Mutating a minibinder against a DjlA N-terminal domain protein

The target was a co-chaperone DjlA N-terminal domain-containing protein from Alphaproteobacteria: MLDSLKKLFGPKSTNHEANKKHSVNELHLASSVILIEAARMDDNIDNHEYASIIDLIRSRFDLSEEEVISVVELAEQVAENAVEISKFTSLIRDQFDHEERIEMIEMLWHVVYADGKVHDHESNLLRRVSGLLYVSDRESGEARKRVVSNSQPSM

The starting design was a 69-residue minibinder: SLPERMKAFALEVGGEALRELERILASGDLSAAARERAEGSITMMALSAFFYSVAESWEEYERRRRRHQ

The predicted pose of the binder on its target:
């Protein structure tokens, strides 16, 4: 995981054409970290539910055993760094207005829906992320509905 | 566009976090404070990578949608 982060931000990380397929894998890994972090910080989730959420994310994003271990370790580190989470969300609030933050939540719902169905735990975790960006439950729910409407291609 | 601004923001924040991490590692400082700063830098990199990846996925989705419409 750390090597992937260094690659993204390093001086020679500019080959975007090769990144299309790797972008999907990186998106799954990054989404897994955030969802697991949100689960870790939720006082209402016990150890059995936490393990079930990890298994759900593993199968949803087709993570290898090594990838699961890496994303869980990073998510737990992120959860322990509340100062950095607060700093990051503050920078977002400073640079992106309220309507833009709603669009970000819509993009997050798209990530969760893009490769499958949304389970109750994933829905609850995304509502927690919405709160970090000062997006109300109503606004997040409306964003989710827009994503679901756009992802219904067939009968 | 919002996805482009998100990616630029993520590269700047994540890039600064990486440079800070590299400075800490190069310093040889093994204190607890230096370790906390390094963990904080890794956390900022992870958050920035997530932010970037969401925007990139959205741009790719929009490109595919427009071609098929």
């Amino acid at each position: 995981m750390l090597d992937s982060l260094k690659k993204l931000f390093g001086p020679k990380s500019t080959n975007h054409e090769a990144n299309k397929k790797h972008s999907v894998n990186e998106l799954h890994l990054a989404s897994s970290v955030i969802l697991i972090e949100a689960a870790r910080m939720d006082d209402n989730i016990d150890n059995h539910e936490y393990a079930s959420i990890i298994d759900l994310i593993r199968s949803r994003f087709d993570l290898s055993e090594e990838e699961v271990i890496s994303v869980v370790e990073l998510a737990e580190q992120v959860a322990e760094n509340a100062v950095e989470i607060s700093k990051f969300t503050s920078l977002i609030r400073d640079q992106f207005d309220h309507e833009e933050r709603i669009e970000m939540i819509e993009m997050l719902w798209h990530v969760v829906y893009a490769d499958g169905k949304v389970h109750d735990h994933e829905s609850n975790l995304l509502r927690r992320v919405s709160g970090l960006l000062y997006v109300s439950d109503r606004e997040s729910g409306e964003a989710r509905k827009r994503v679901v409407s756009n992802s219904q291609p067939s009968m | 566009s919002l996805p482009e601004r998100m990616k630029a923001f993520a590269l700047e924040v994540g890039g600064e976090a990486l440079r800070e991490l590299e400075r800490i590692l190069a310093s040889g400082d093994l204190s607890a404070a230096a370790r906390e700063r390094a963990e904080g830098s890794i956390t900022m990199m992870a958050l920035s990578a997530f932010f970037y990846s969401v925007a990139e996925s959205w741009e790719e989705y929009e490109r595919r949608r427009r071609r098929h419409q």

The site was largely helical. On the target, Phe88, Leu91, Ile92, Phe96, Met104 and Met107 formed a hydrophobic surface, with further nonpolar patches around Phe9 and Ile34. Its polar residues included Gln77, Asn81, Glu84, Gln95, Glu100 and His110. The binder met this site with two helices.

All structures and changes in binding described here were computed, not measured. Each trial was compared with the baseline, the best design up to that point. Mutated residues belong to the binder, and the partners they touch belong to the target.

1. Met45 to Glu, Phe50 to His and Phe51 to Ile altered the second helix. Met45 had touched target Leu5, Lys6 and Phe9; Phe50 had met Ala30, Ser31, Ile34 and Leu108; and Phe51 had met Phe88, Ile92, Phe96 and Met104. With these mutations, predicted affinity fell sharply. No reliable binding position emerged. Placing polar groups against nonpolar surfaces while shrinking an aromatic anchor was probably too costly.

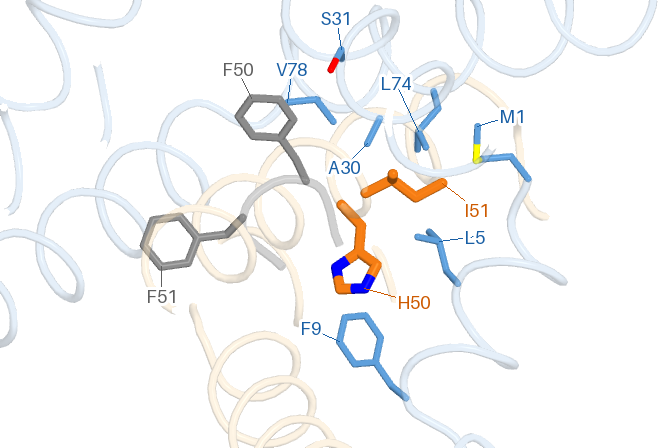
Phe51 to Ile and Phe50 to His, overlaid on the earlier pose near target Phe9, Ala30 and Leu74, with old side chains gray, new ones orange and target residues blue. Dashes in these pictures mark polar contacts in a single prediction; some don't hold up in repeat predictions, and the text doesn't count them.

2. Pro3 to Arg, Arg5 to Gln and Ser53 to Phe came next. Pro3 had touched Met107, and Ser53 had touched Leu27. Arg5 had lain against Phe96, hydrogen-bonded to the Gln95 backbone and formed a salt bridge with Glu100. Predicted binding was far below the baseline. The complex could not be placed with confidence, perhaps because the salt bridge was gone or phenylalanine crowded the target.

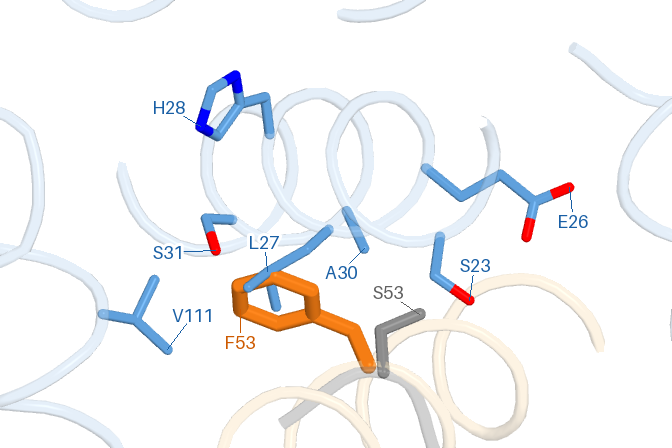
Ser53 to Phe, overlaid on the earlier pose near target Leu27, Ala30 and Ser31.

3. Phe9 to Ser, Thr43 to Val and Tyr52 to Val were combined. The binder's Phe9 had contacted Phe88, Leu91, Ile92, Gln95 and Phe96; Thr43 had hydrogen-bonded to Asn81; and Tyr52 had touched Leu8. For this binder, association was predicted to be less favorable. Val43 lacked the hydrogen bond, and Val52 met Leu27 instead. Ser9 bonded to Gln95 but kept only Phe96 among its hydrophobic partners, probably a poor exchange for an aromatic ring.

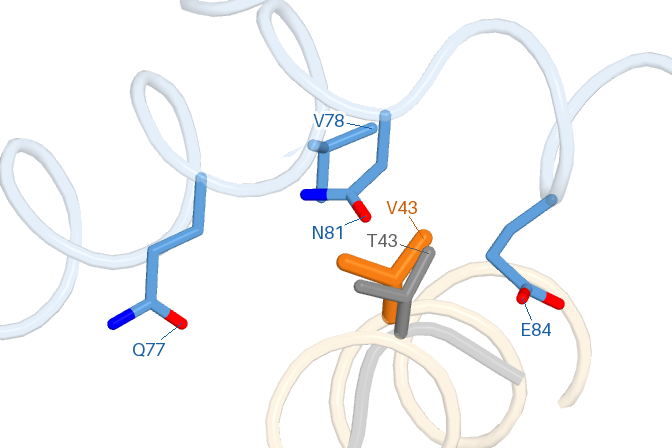
Thr43 to Val beside target Gln77, Val78, Asn81 and Glu84.

4. This trial joined Glu39 to Arg, Gly40 to Ala and Arg64 to Glu. Glu39 had hydrogen-bonded through its backbone to Gln77, Gly40 had grazed Asn81 and Glu84, and Arg64 had no lasting partner. The variant was predicted to outperform the baseline and replaced it, carrying all three mutations forward. Arg39 kept the backbone bond, Glu64 stayed free, and Ala40 rested against Glu84. Alanine may have filled a gap and steadied the helix, although its contribution was not isolated.

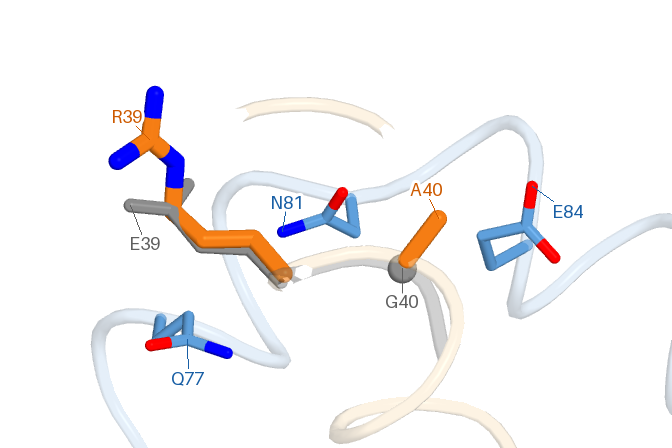
Glu39 to Arg and Gly40 to Ala beside target Gln77, Asn81 and Glu84.

5. Arg5 to Gln was paired with Ser48 to Ala. Arg5 had engaged Gln95, Phe96 and Glu100, while Ser48 had touched target Phe9. With this pair, predicted affinity fell. Ala48 kept its contact, but Gln5 only brushed Phe96 and Glu100. The shorter, neutral side chain made neither the salt bridge nor the hydrogen bond, which likely contributed.

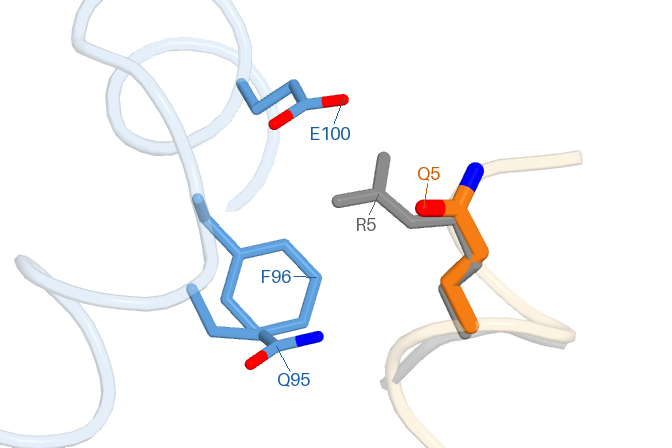
Arg5 to Gln beside target Gln95, Phe96 and Glu100.

6. Arg5 to Lys accompanied Arg39 to Gln and Ile42 to Leu. Arg5 had paired with Glu100, Arg39 had bonded to Gln77, and Ile42 had only skimmed the target. Modelled binding was down from the baseline. Lys5 preserved arginine's interactions, Gln39 lost the Gln77 bond, and Leu42 remained peripheral. Keeping the positive charge was evidently not enough in this combination, but the contacts did not single out a cause.

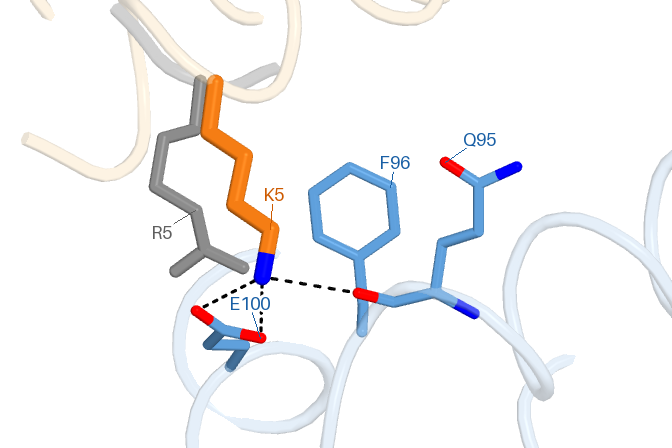
Arg5 to Lys beside target Gln95, Phe96 and Glu100.

7. Val13 to Gln and Met45 to Ile replaced residues that had touched Phe88 and Leu91, and target Leu5 and Phe9, respectively. Predicted association was on par with the baseline, which was retained. Gln13 made only faint contact, whereas Ile45 kept both partners, suggesting that another nonpolar side chain could serve there.

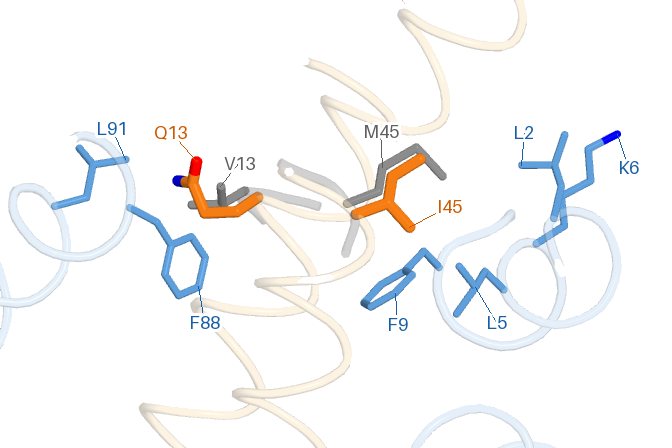
Met45 to Ile and Val13 to Gln near target Leu5, Phe9, Phe88 and Leu91.

8. Met45 to Ile was next combined with Leu47 to Pro. Met45 had met target Leu5 and Phe9, and Leu47 had met Ile85 and Phe88. The binder was predicted to perform like the baseline and was not adopted. Its pose shifted: Ile45 lost steady contact and Pro47 kept only Phe88. Proline usually disrupts helices, but new contacts from binder Phe50 and Val54 may have compensated.

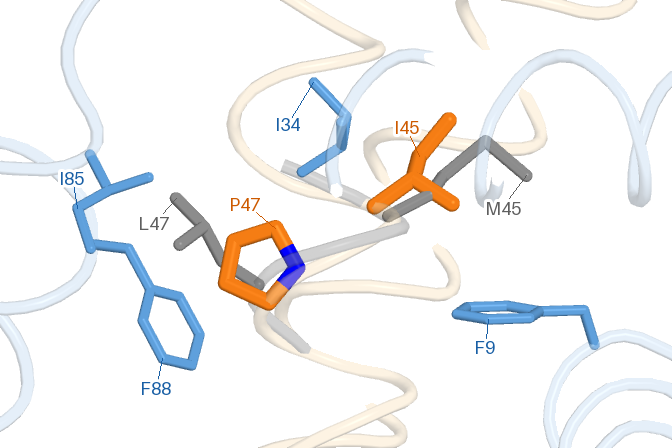
Leu47 to Pro and Met45 to Ile near target Phe9, Ile85 and Phe88, with the old binder overlaid on the new pose.

9. Arg39 to Gln was paired with Tyr61 to Gln. Arg39 had bonded to Gln77, while Tyr61 had hydrogen-bonded to His110 and touched Ala114. With these mutations, predicted affinity rose, and both entered the baseline. Gln39 merely grazed Gln77 and Asn81, but Gln61 lay against Val111 and hydrogen-bonded to its backbone. This new bond was the likelier benefit, although neither mutation was tried alone.

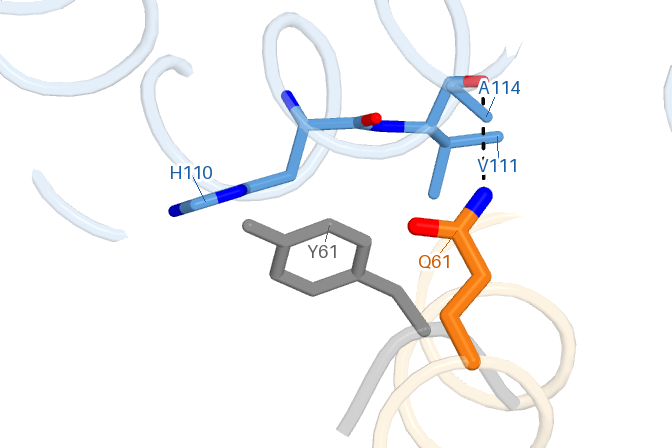
Tyr61 to Gln beside target His110, Val111 and Ala114.

10. Met6 to Gln, Ala10 to Leu and Trp58 to Ser followed. Met6 had contacted Phe96, Met104 and Met107, Ala10 had brushed target Phe9, and Trp58 had covered Met107 and His110. Computed binding was far below the baseline. Gln6 lost Met107 and Ser58 lost His110. Leu10 reached Phe88, but binder Phe9 and Val13 lost that partner. Thinner hydrophobic cover, and possibly crowding by leucine, could explain the drop.

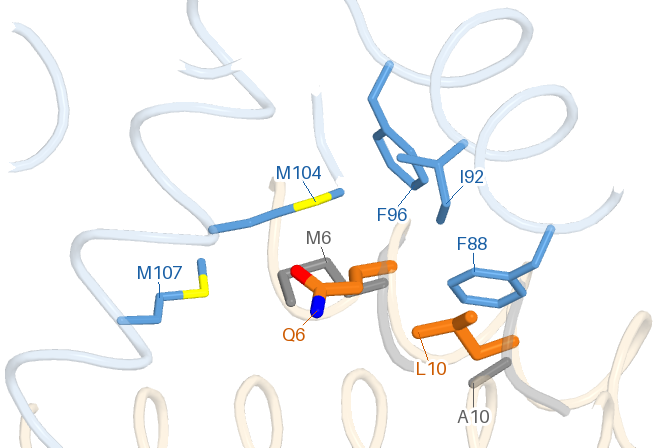
Met6 to Gln and Ala10 to Leu near target Phe88, Phe96, Met104 and Met107.

11. Phe9 to Tyr, Ala40 to His and Ala46 to Ile enlarged three side chains. Binder Phe9 had spanned the surface from Phe88 to Phe96, Ala40 had touched Glu84, and Ala46 had touched Leu74. Association was predicted to be strongly disfavored. His40 bonded to Asn81 and Ile46 added Val33, Ile34 and Val78, but Tyr9 lost Phe88, and binder Phe50 lost Ala30 and Leu125. The added bulk may have unseated existing anchors.

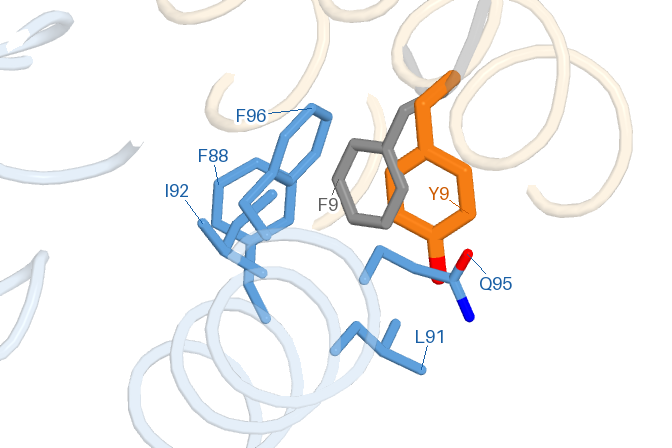
Phe9 to Tyr beside target Phe88, Leu91, Ile92, Gln95 and Phe96.

12. Ser48 to Asp and Ser57 to Glu replaced small residues lying against target Phe9 and Val111, respectively. The binder was predicted to underperform the baseline by a wide margin. No dependable pose was found. Either carboxylate would probably have had to shed water against a nonpolar partner, with little in return.

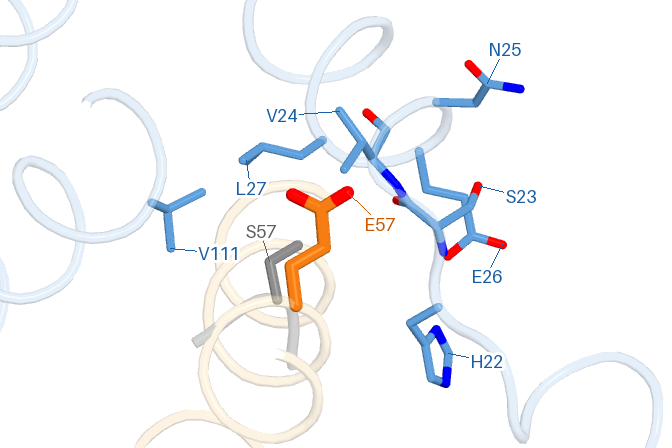
Ser57 to Glu, overlaid on the earlier pose near target His22, Glu26, Leu27 and Val111.

13. Leu18 to Gln was combined with Gln61 to Tyr. Leu18 had touched target Lys6 and Phe9, and Gln61 had bonded to the Val111 backbone. With this pair, predicted affinity fell. Gln18 kept Phe9 and hydrogen-bonded to the Gly10 backbone, while Tyr61 returned to His110. Losing the Val111 bond was a plausible cause, consistent with trial 9.

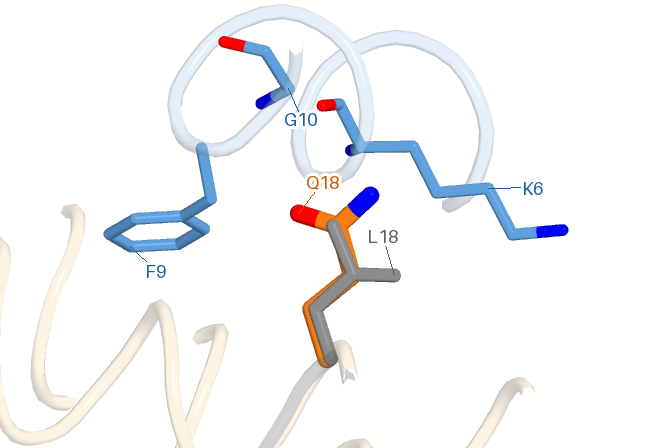
Leu18 to Gln beside target Lys6, Phe9 and Gly10.

14. Ile24 to Val, at a position without steady target contact, accompanied Gln61 to Tyr, at the residue bonded to Val111. Predicted binding was far below the baseline. Val24 also stayed clear of the target, while Tyr61 touched His110 and hydrogen-bonded to Asn150. This again suggested a preference for glutamine, although the contacts did not explain why the loss exceeded that in trial 13.

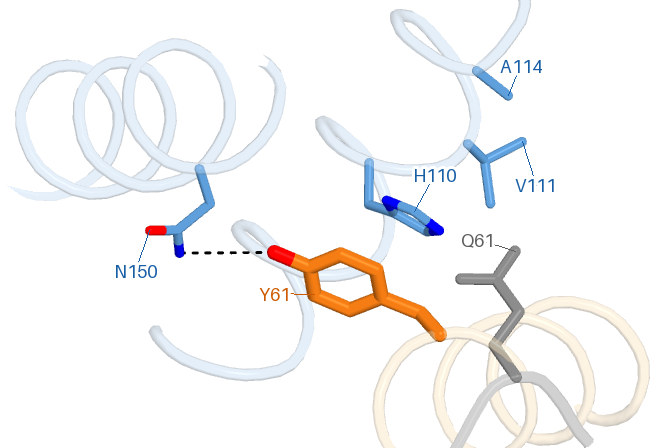
Gln61 to Tyr near target His110, Val111, Ala114 and Asn150.

15. Met6 to Phe, Phe9 to Ala and Ala40 to Leu were made together. Binder Met6 and Phe9 had shared the hydrophobic surface around Phe96, and Ala40 had touched Glu84. Modelled association was much less favorable than the baseline's. The binder found no convincing position. A ring at position 6 apparently could not replace the one removed at 9, and Leu40 may have added strain.

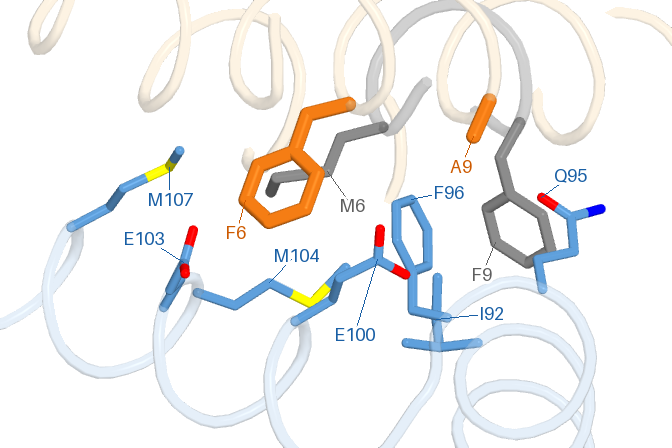
Phe9 to Ala and Met6 to Phe near target Ile92, Phe96, Met104 and Met107.

16. Thr43 to Val was paired with Ala49 to Ser. Thr43 had touched Val78 and Glu84 and bonded to Asn81, while Ala49 had touched target Phe9. The variant was predicted to match the baseline, which stayed in place. Ser49 kept its contact, and Val43 kept its neighbors and added Gln77. The hydrogen bond thus seemed dispensable, pointing to the other mutations in trial 3.

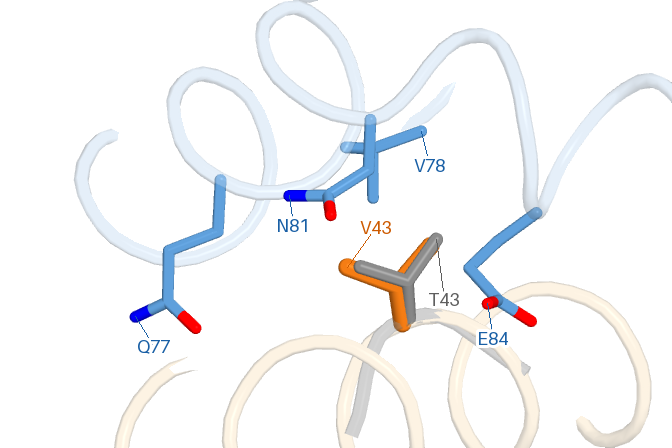
Thr43 to Val near target Gln77, Val78, Asn81 and Glu84.

17. Ala40 to Leu, Met45 to Ser and Glu60 to Gln came next. Ala40 had touched Glu84, Met45 had met target Leu5 and Phe9, and Glu60 had grazed Lys20. With these mutations, predicted affinity fell steeply. Leu40 reached Lys87, but binder Met44 lost Glu84. Ser45 scarcely met Phe9, and Gln60 had no steady partner. Crowding at 40 and a small polar group at 45 were both plausible costs.

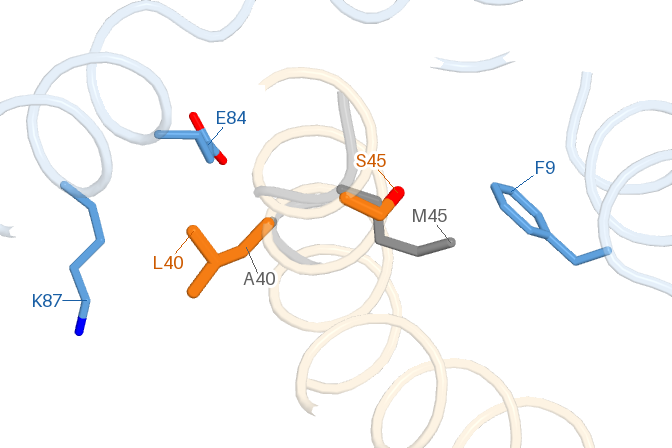
Met45 to Ser and Ala40 to Leu near target Phe9, Glu84 and Lys87, with the old binder overlaid on the new pose.

18. Leu2 to Lys joined Ala40 to Gln and Arg63 to His. Binder Leu2 had contacted Phe96, Glu100, Glu103, Met104 and Met107, Ala40 had touched Glu84, and Arg63 had no lasting partner. Predicted binding was far down from the baseline. No trustworthy pose emerged. Despite nearby glutamates, lysine may have suited this partly hydrophobic pocket poorly, and position 40 had again been enlarged.

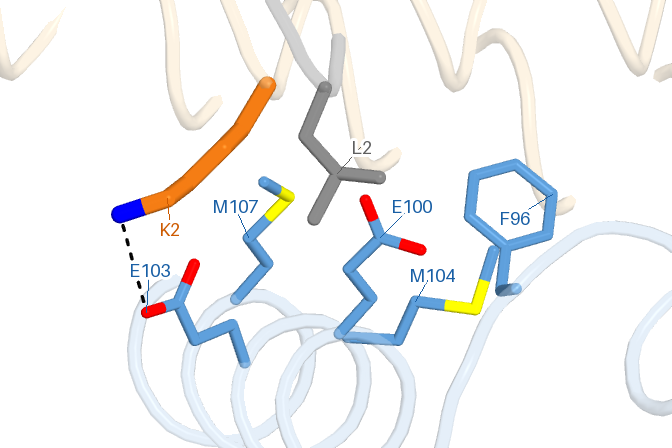
Leu2 to Lys beside target Phe96, Glu100, Glu103, Met104 and Met107.

The best design overall came from trial 9. It carried Glu39 to Gln, Gly40 to Ala, Tyr61 to Gln and Arg64 to Glu, and was predicted to bind far better than the start, with a confidently modelled interface.

Its sequence was: SLPERMKAFALEVGGEALRELERILASGDLSAAARERAQASITMMALSAFFYSVAESWEEQERERRRHQ

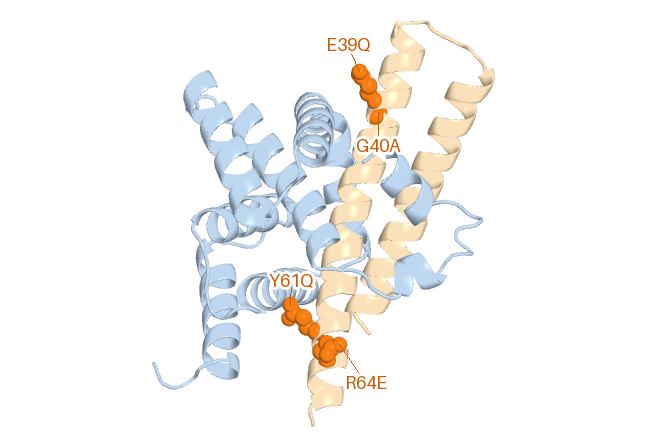
The whole final complex, with the target pale blue, the binder pale orange and side chains differing from the start as orange spheres.

Although mutations were always tried in groups, the predictions favored a consistent pattern. Binder Leu2, Met6, Phe9, Phe51 and Trp58 covered the target's hydrophobic surface from Phe88 to Met107, and Phe50 filled the patch around Ile34. Two polar residues flanked this core: Arg5, paired with target Glu100, and Gln61, bonded to the target's Val111 backbone. Binder position 40 did best with alanine, position 45 accepted methionine or isoleucine, and position 43 accepted threonine or valine.

The predictions argued against shrinking the hydrophobic anchors or making them polar, placing acidic groups at binder positions 45, 48 or 57, enlarging Ala40, replacing Arg5 and restoring tyrosine at 61.